Researcher: The target is 2-C-methyl-D-erythritol 4-phosphate cytidylyltransferase from Peptoniphilaceae: MDKYISAIITAAGSSQRMNNKIPKQFMKINDKMILEMTLDVFQSIDEIREFILVIREEDEEFVRNFIKDRNYRDIVIAFGGDTREKSTYNGLNKVNKNCDLIISHDAARPFIRREKILEAIESIGDYDGLVVSVAAKDTIKYVDDDMTVVNTPNRSHLYMAQTPQVFKYKAIKDAYKLVFDEQINVTDDSSLLEIVGKKVKIIKGDYSNIKITTKEDLLFGELIARKRENE

The starting design is a 76-residue minibinder: DDFDDFDDLDGLSDGISQMLYGFLEEIEDGDFTDEEFDDLEAVLKQVAEETDDEDLRENLKKFLEKVRRIRREANQ

Computed backbone of the complex, before any changes:
Amino acid sequence: MDKYISAIITAAGSSQRMNNKIPKQFMKINDKMILEMTLDVFQSIDEIREFILVIREEDEEFVRNFIKDRNYRDIVIAFGGDTREKSTYNGLNKVNKNCDLIISHDAARPFIRREKILEAIESIGDYDGLVVSVAAKDTIKYVDDDMTVVNTPNRSHLYMAQTPQVFKYKAIKDAYKLVFDEQINVTDDSSLLEIVGKKVKIIKGDYSNIKITTKEDLLFGELIARKRENE
Amino acid sequence: DDFDDFDDLDGLSDGISQMLYGFLEEIEDGDFTDEEFDDLEAVLKQVAEETDDEDLRENLKKFLEKVRRIRREANQ
Repeated sequence: MDKYISAIITAAGSSQRMNNKIPKQFMKINDKMILEMTLDVFQSIDEIREFILVIREEDEEFVRNFIKDRNYRDIVIAFGGDTREKSTYNGLNKVNKNCDLIISHDAARPFIRREKILEAIESIGDYDGLVVSVAAKDTIKYVDDDMTVVNTPNRSHLYMAQTPQVFKYKAIKDAYKLVFDEQINVTDDSSLLEIVGKKVKIIKGDYSNIKITTKEDLLFGELIARKRENE
Repeated sequence: DDFDDFDDLDGLSDGISQMLYGFLEEIEDGDFTDEEFDDLEAVLKQVAEETDDEDLRENLKKFLEKVRRIRREANQ
């Protein structure tokens, strides 16, 4: 592969500390930090040329020591903003100018498989964005502001977004510039591309690619880790 | 939606609920080992005992009973 690929890994969430002592991305499963689990997967992918790690400012000293102790390659630190979108944008501004593809991933999703990341890179093709997603299992009702059901979308066409998400660098950077210049509110990065008329596709992910955000998530994460030991 | 078996997991994150429904599919297909059953049952029991949400506790207990029933039937 001759494309320049940059990863943006977001570890800037501070509002949901488990037990008020340690941020969730620094909690451990089987003696390994969730952040470490995620970084190890991404670091195993030779096709990725740089890793923009978006953190809280107060975590800088700890994270830099952690990176040094693990000898992680090509890490660039960026600091998060007051929203998820600002955090991603701050990471995007640290990306090498020669970048062709961006891979955006939540640090709190440690069970992403190396093979799925490679598949996402290979599958973007002529699309401007790609989102790893799983089919929705529940029926979803589309409602208006009065809570009246407008319709029930066909569930076979509904997918729940995960990360990683892959973007053509120029497309997502141009989309961010336009949105900020016009002060348009956005809900996620891939929807930015949709707003500006760019093509986004999905590929199927794994239901075990959960985001660890609560104590319950951590317990199920331990289950997933044990199940994988028996593979 | 007379046959939707997934209504009872309200109170878990959507990702976890979907994962558990995926496990049910593996179980029904015969793809769960005894060790995997033991681990799943233990985690379901632990979350049910530790949660402060009484509705979630009852729903997790019902889910656990369903897993145990399917396990017994698969072993016969």

Where do they meet?

Modeller: Mainly along a target helix that offers hydrophobic L219, F220, L223 and I224, flanked by acidic E216 and D217 and basic R226 and K227. Nearby target loops add K137, Y207 and I210. The binder lays its first two helices over this surface. Every structure here is modelled, and every effect on binding is a computed judgement of the predicted interface, not a measurement.

Researcher: What does L20W do in the binder's first helix?

Modeller: It is predicted to bind better and becomes the current lead. L20 rested against target F220, whereas W20 has no consistent target contact. Binder D14 loses target M160, but binder Q18 gains packing with I210 and hydrogen bonds to the backbone of Y207 and N209. The benefit may therefore be indirect, through how the helix sits.

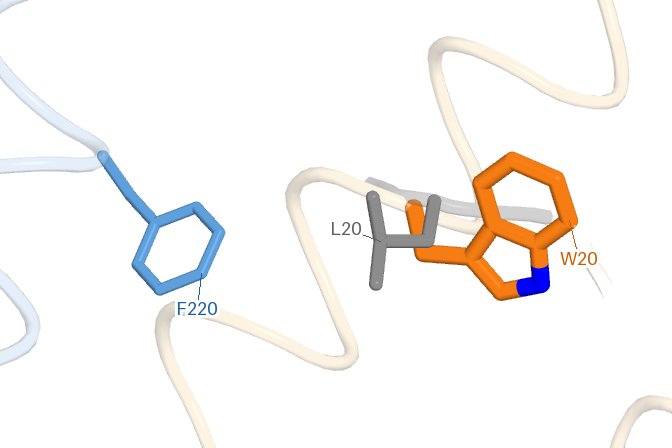
L20W is shown beside target F220, with the old side chain gray, the new one orange and the target blue. The close-ups each come from a single predicted structure, whose polar contacts are dashed; the text follows the consensus of the predictions, so the two can differ.

Researcher: And L40A, in the second helix?

Modeller: That is a large predicted loss. L40 packs against target L223, and with alanine the binder has no reliable placement. Shortening the side chain probably leaves a gap in the hydrophobic packing.

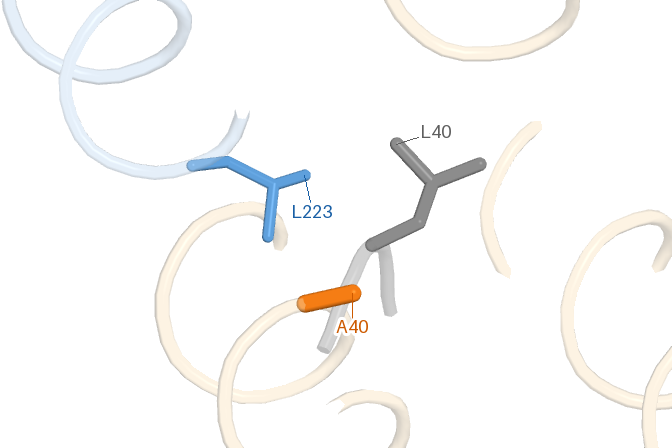
L40A is shown with target L223.

Researcher: What about E26T/F32D/E50L?

Modeller: Predicted binding is much weaker, with no dependable pose. In the current lead, E26 forms a salt bridge with target K227, loop residue F32 lies against the same lysine, and E50 only grazes target L219. Disturbing two partners of K227 could explain it, though this step cannot separate the changes.

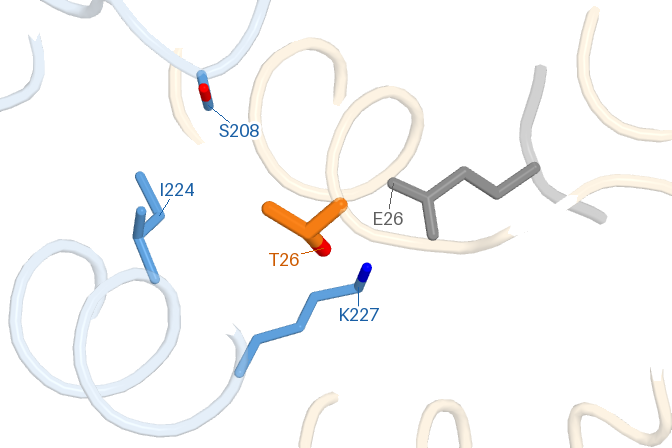
E26T is overlaid on the earlier design's pose, near target S208, I224 and K227.

Researcher: How does D39M fare in the second helix?

Modeller: It is predicted to be tolerated, with no real gain, and is not kept. Methionine gives up the salt bridge to target R226 but still packs against it and also reaches L223. The added nonpolar contact may offset the lost charge pair.

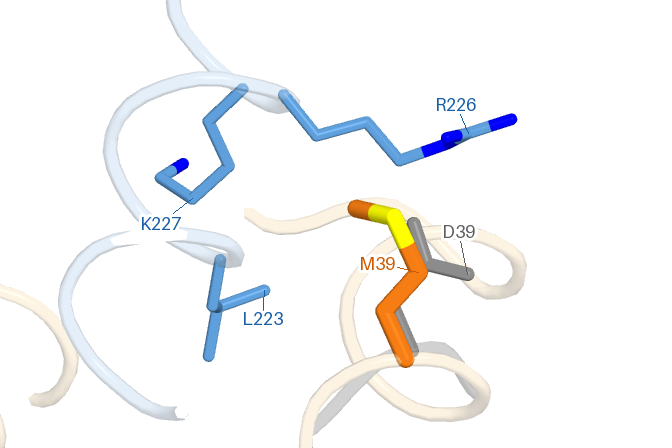
D39M appears with target L223, R226 and K227.

Researcher: And in the combination G22Y/D39M/Q46K?

Modeller: This is expected to be a far weaker binder. G22, in the first helix, hardly met target Y207, while tyrosine covers Y207, S208 and I224. M39 behaves as before, and K46 leans more fully on target L219. Contacts also appear around target R226 and K227, but Q18 loses its backbone hydrogen bonds and binder S13 its bond to target D217. Those losses may outweigh the extra packing. Since D39M alone is neutral, suspicion falls on the other changes or the combination.

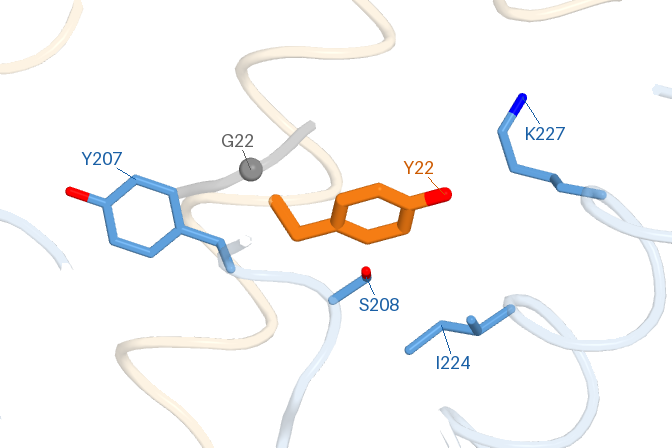
G22Y is drawn among target Y207, S208, I224 and K227.

Researcher: What happens with D2W/L44E/Q46Y?

Modeller: It is predicted to be very damaging, and the placement becomes uncertain. Loop residue D2 had no regular target partner and Q46 only brushed target L219, but L44, in the second helix, sat against F220. Burying a carboxylate beside that ring is a plausible cause, although it is not isolated.

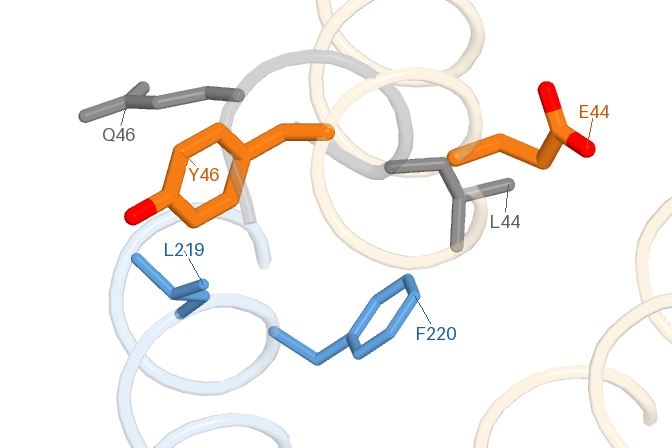
Q46Y and L44E are shown with target L219 and F220.

Researcher: What about its neighbour, with V43Y?

Modeller: That design is predicted to bind far worse. Valine fits against target L219 and F220, while tyrosine yields no convincing complex. The space is probably too tight for an aromatic ring.

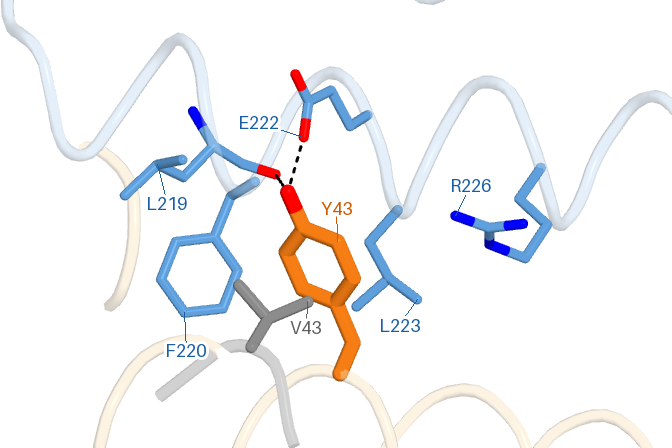
V43Y is drawn with target L219, F220, E222, L223 and R226.

Researcher: And L40M/Q46E/E50S, all in the second helix?

Modeller: The predicted loss is large. M40 still meets target L223, E46 packs against L219, and position 50 trades a faint contact with L219 for one with K215. Farther off, binder D31 gains a backbone hydrogen bond to target K227, but Q18 loses its hydrogen bonds and binder M19 leaves target L223. This suggests a shifted fit that cannot be pinned on one change.

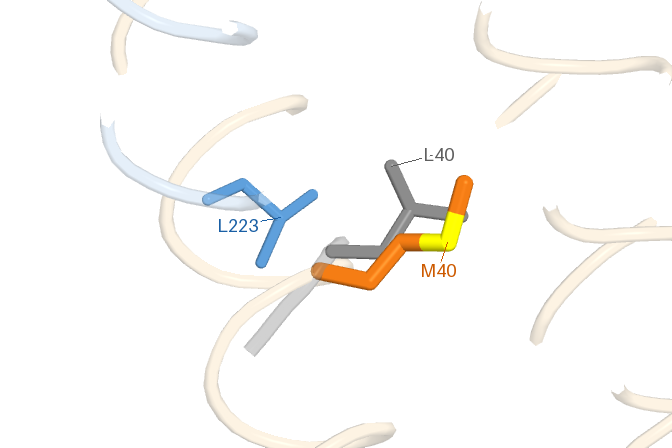
L40M appears beside target L223.

Researcher: What does Y21L do in the first helix?

Modeller: Predicted binding is about the same, so the current lead stays. Leucine preserves the packing against target K137 and Y207 but drops the hydrogen bond to D138, and binder M19 loses L223. Neither lost contact seems essential.

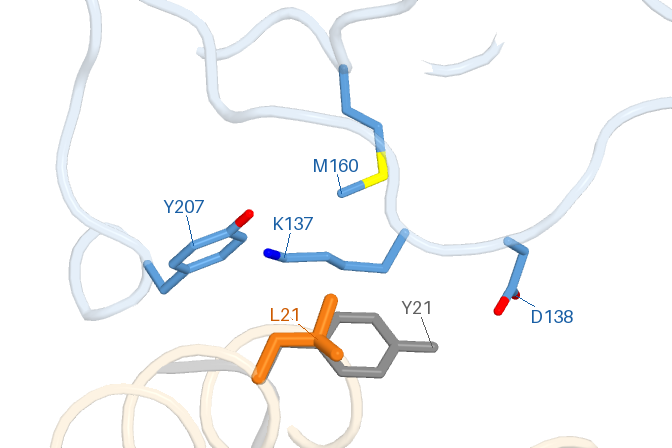
Y21L is shown with target K137, D138, M160 and Y207.

Researcher: And D14Q/Y21R/L44I?

Modeller: This step is a predicted gain, and all three changes join W20 in the current lead. R21 keeps the packing against target K137 and Y207 and replaces the hydrogen bond to D138 with a salt bridge. I44 stays on target F220, now joined by F63 from the binder's third helix, while M19 again leaves L223. Position 14, in the first helix, has no stable target contact before or after. Either the charge pair or the fuller cover of F220 could help, but no change earns the credit alone.

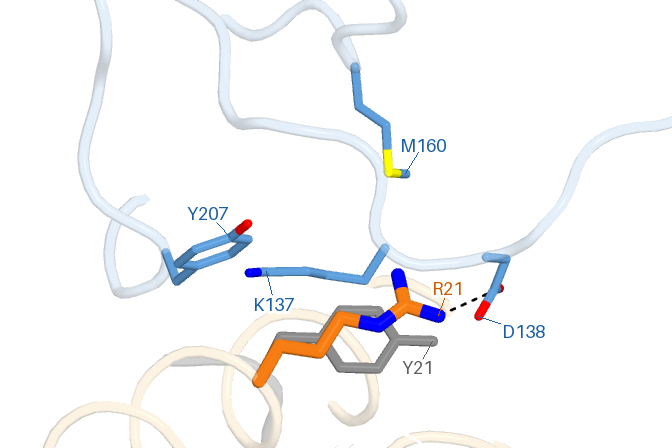
Y21R is drawn with target K137, D138, M160 and Y207.

Researcher: How about G15S, in the first helix?

Modeller: It is predicted to be neutral and is not carried forward. Glycine only skims target I210, K211 and D217. Serine packs against I210 and hydrogen bonds to the K211 backbone, so the contacts do not explain the lack of gain.

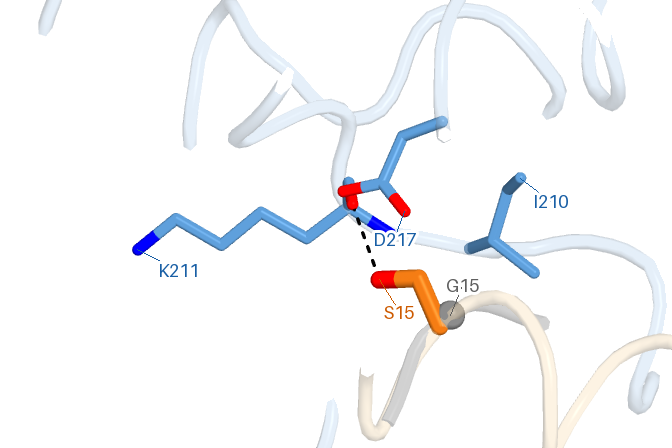
G15S appears with target I210, K211 and D217.

Researcher: What does E36K do in the second helix?

Modeller: Predicted binding is far weaker. E36 lay against target K227 and formed a salt bridge with it, whereas lysine brings two positive charges together. Binder F23 also loses K227, although V43 picks up L223. Replacing attraction with repulsion is the likely cause.

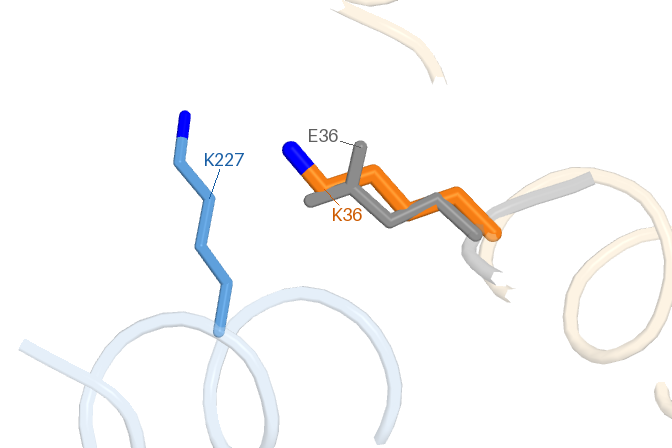
E36K is shown beside target K227.

Researcher: And G15E/Q18R/F23Q, along the first helix?

Modeller: Together they are predicted to be severely damaging, leaving no trustworthy pose. Glutamate adds bulk and negative charge near target D217, arginine replaces the amide that bonded to the Y207 and N209 backbone, and glutamine removes a ring from L223 and K227. Any of these could contribute.

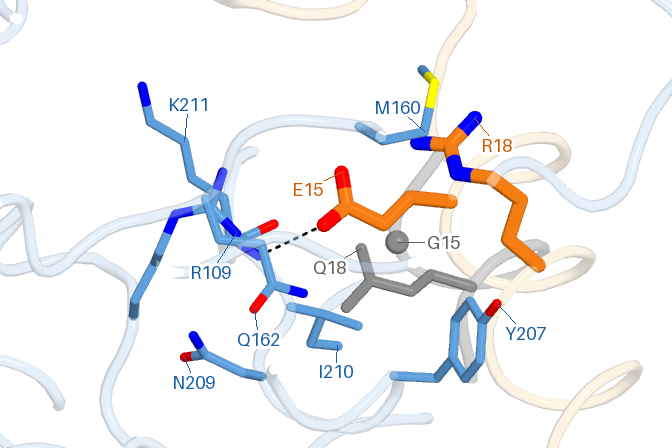
Q18R and G15E are drawn with target residues including Y207, N209, I210 and K211.

Researcher: What about I16F/E25D/V43F?

Modeller: It is expected to be a much weaker binder, and its position on the target is unresolved. In the first helix, I16 touched target F220, and E25 paired with K137 while lying against Y207. Aspartate may fall short, and the new rings may crowd F220. That would agree with V43Y, without singling out V43F.

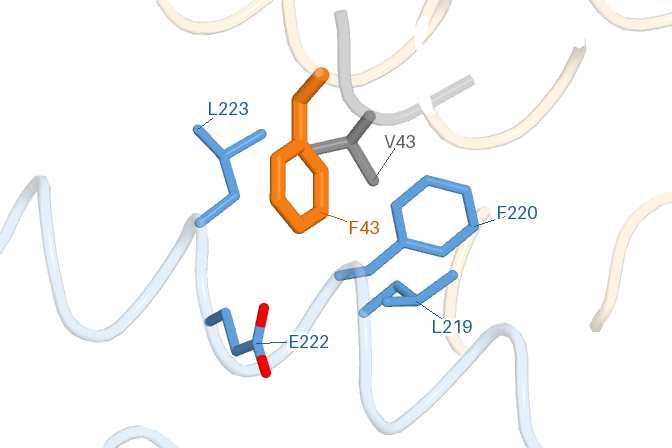
V43F appears with target L219, F220, E222 and L223.

Researcher: And D4K/F23W/V43I?

Modeller: That brings a large predicted loss. Loop position 4 still makes no lasting target contact, and W23 meets target L223 and K227 as phenylalanine did. I43 keeps F220 but loses L219. Such modest differences do not account well for the size of the drop.

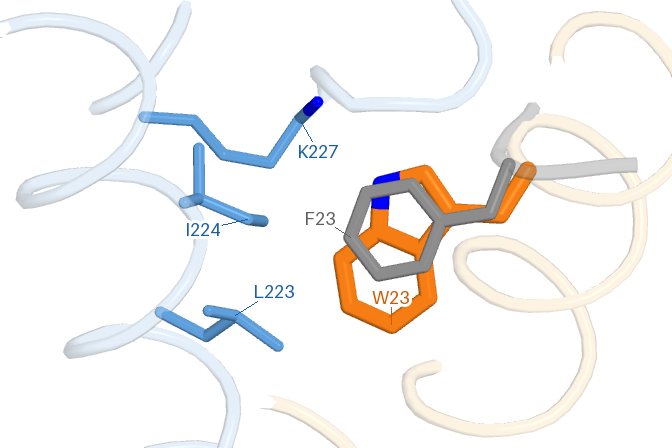
F23W is shown with target L223, I224 and K227.

Researcher: Which design comes out best overall?

Modeller: The one carrying D14Q/L20W/Y21R/L44I, which has a confidently modelled interface and is predicted to bind far better than the start: DDFDDFDDLDGLSQGISQMWRGFLEEIEDGDFTDEEFDDLEAVIKQVAEETDDEDLRENLKKFLEKVRRIRREANQ

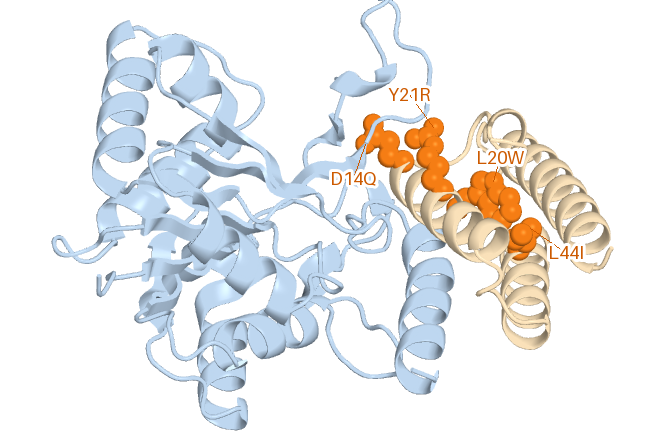
The whole final complex shows the target in pale blue, the binder in pale orange and the side chains of D14Q/L20W/Y21R/L44I as orange spheres.

Researcher: So what does this target want from a binder?

Modeller: The predictions favor a closely fitted hydrophobic centre. Binder I16, M19, V43, I44, V47, L60 and F63 surround target F220, while F23 and L40 cover target L223. Compact valine is preferred at 43, leucine at 40, and tryptophan at 20, apparently in a supporting role.

Around that centre, they favor matched polar groups: acidic E26 and E36 for target K227, E25 for K137, and R21 for D138. Binder S13 hydrogen bonds to target D217, and Q18 to the backbone of Y207 and N209. There is some freedom at binder positions 15, 21 and 39.

The clearest things to avoid are alanine at 40, an aromatic ring at 43 and a positive charge at 36. The combined changes also caution, less directly, against charge at 44 and against anything that costs Q18 its hydrogen bonds, even when new contacts form elsewhere.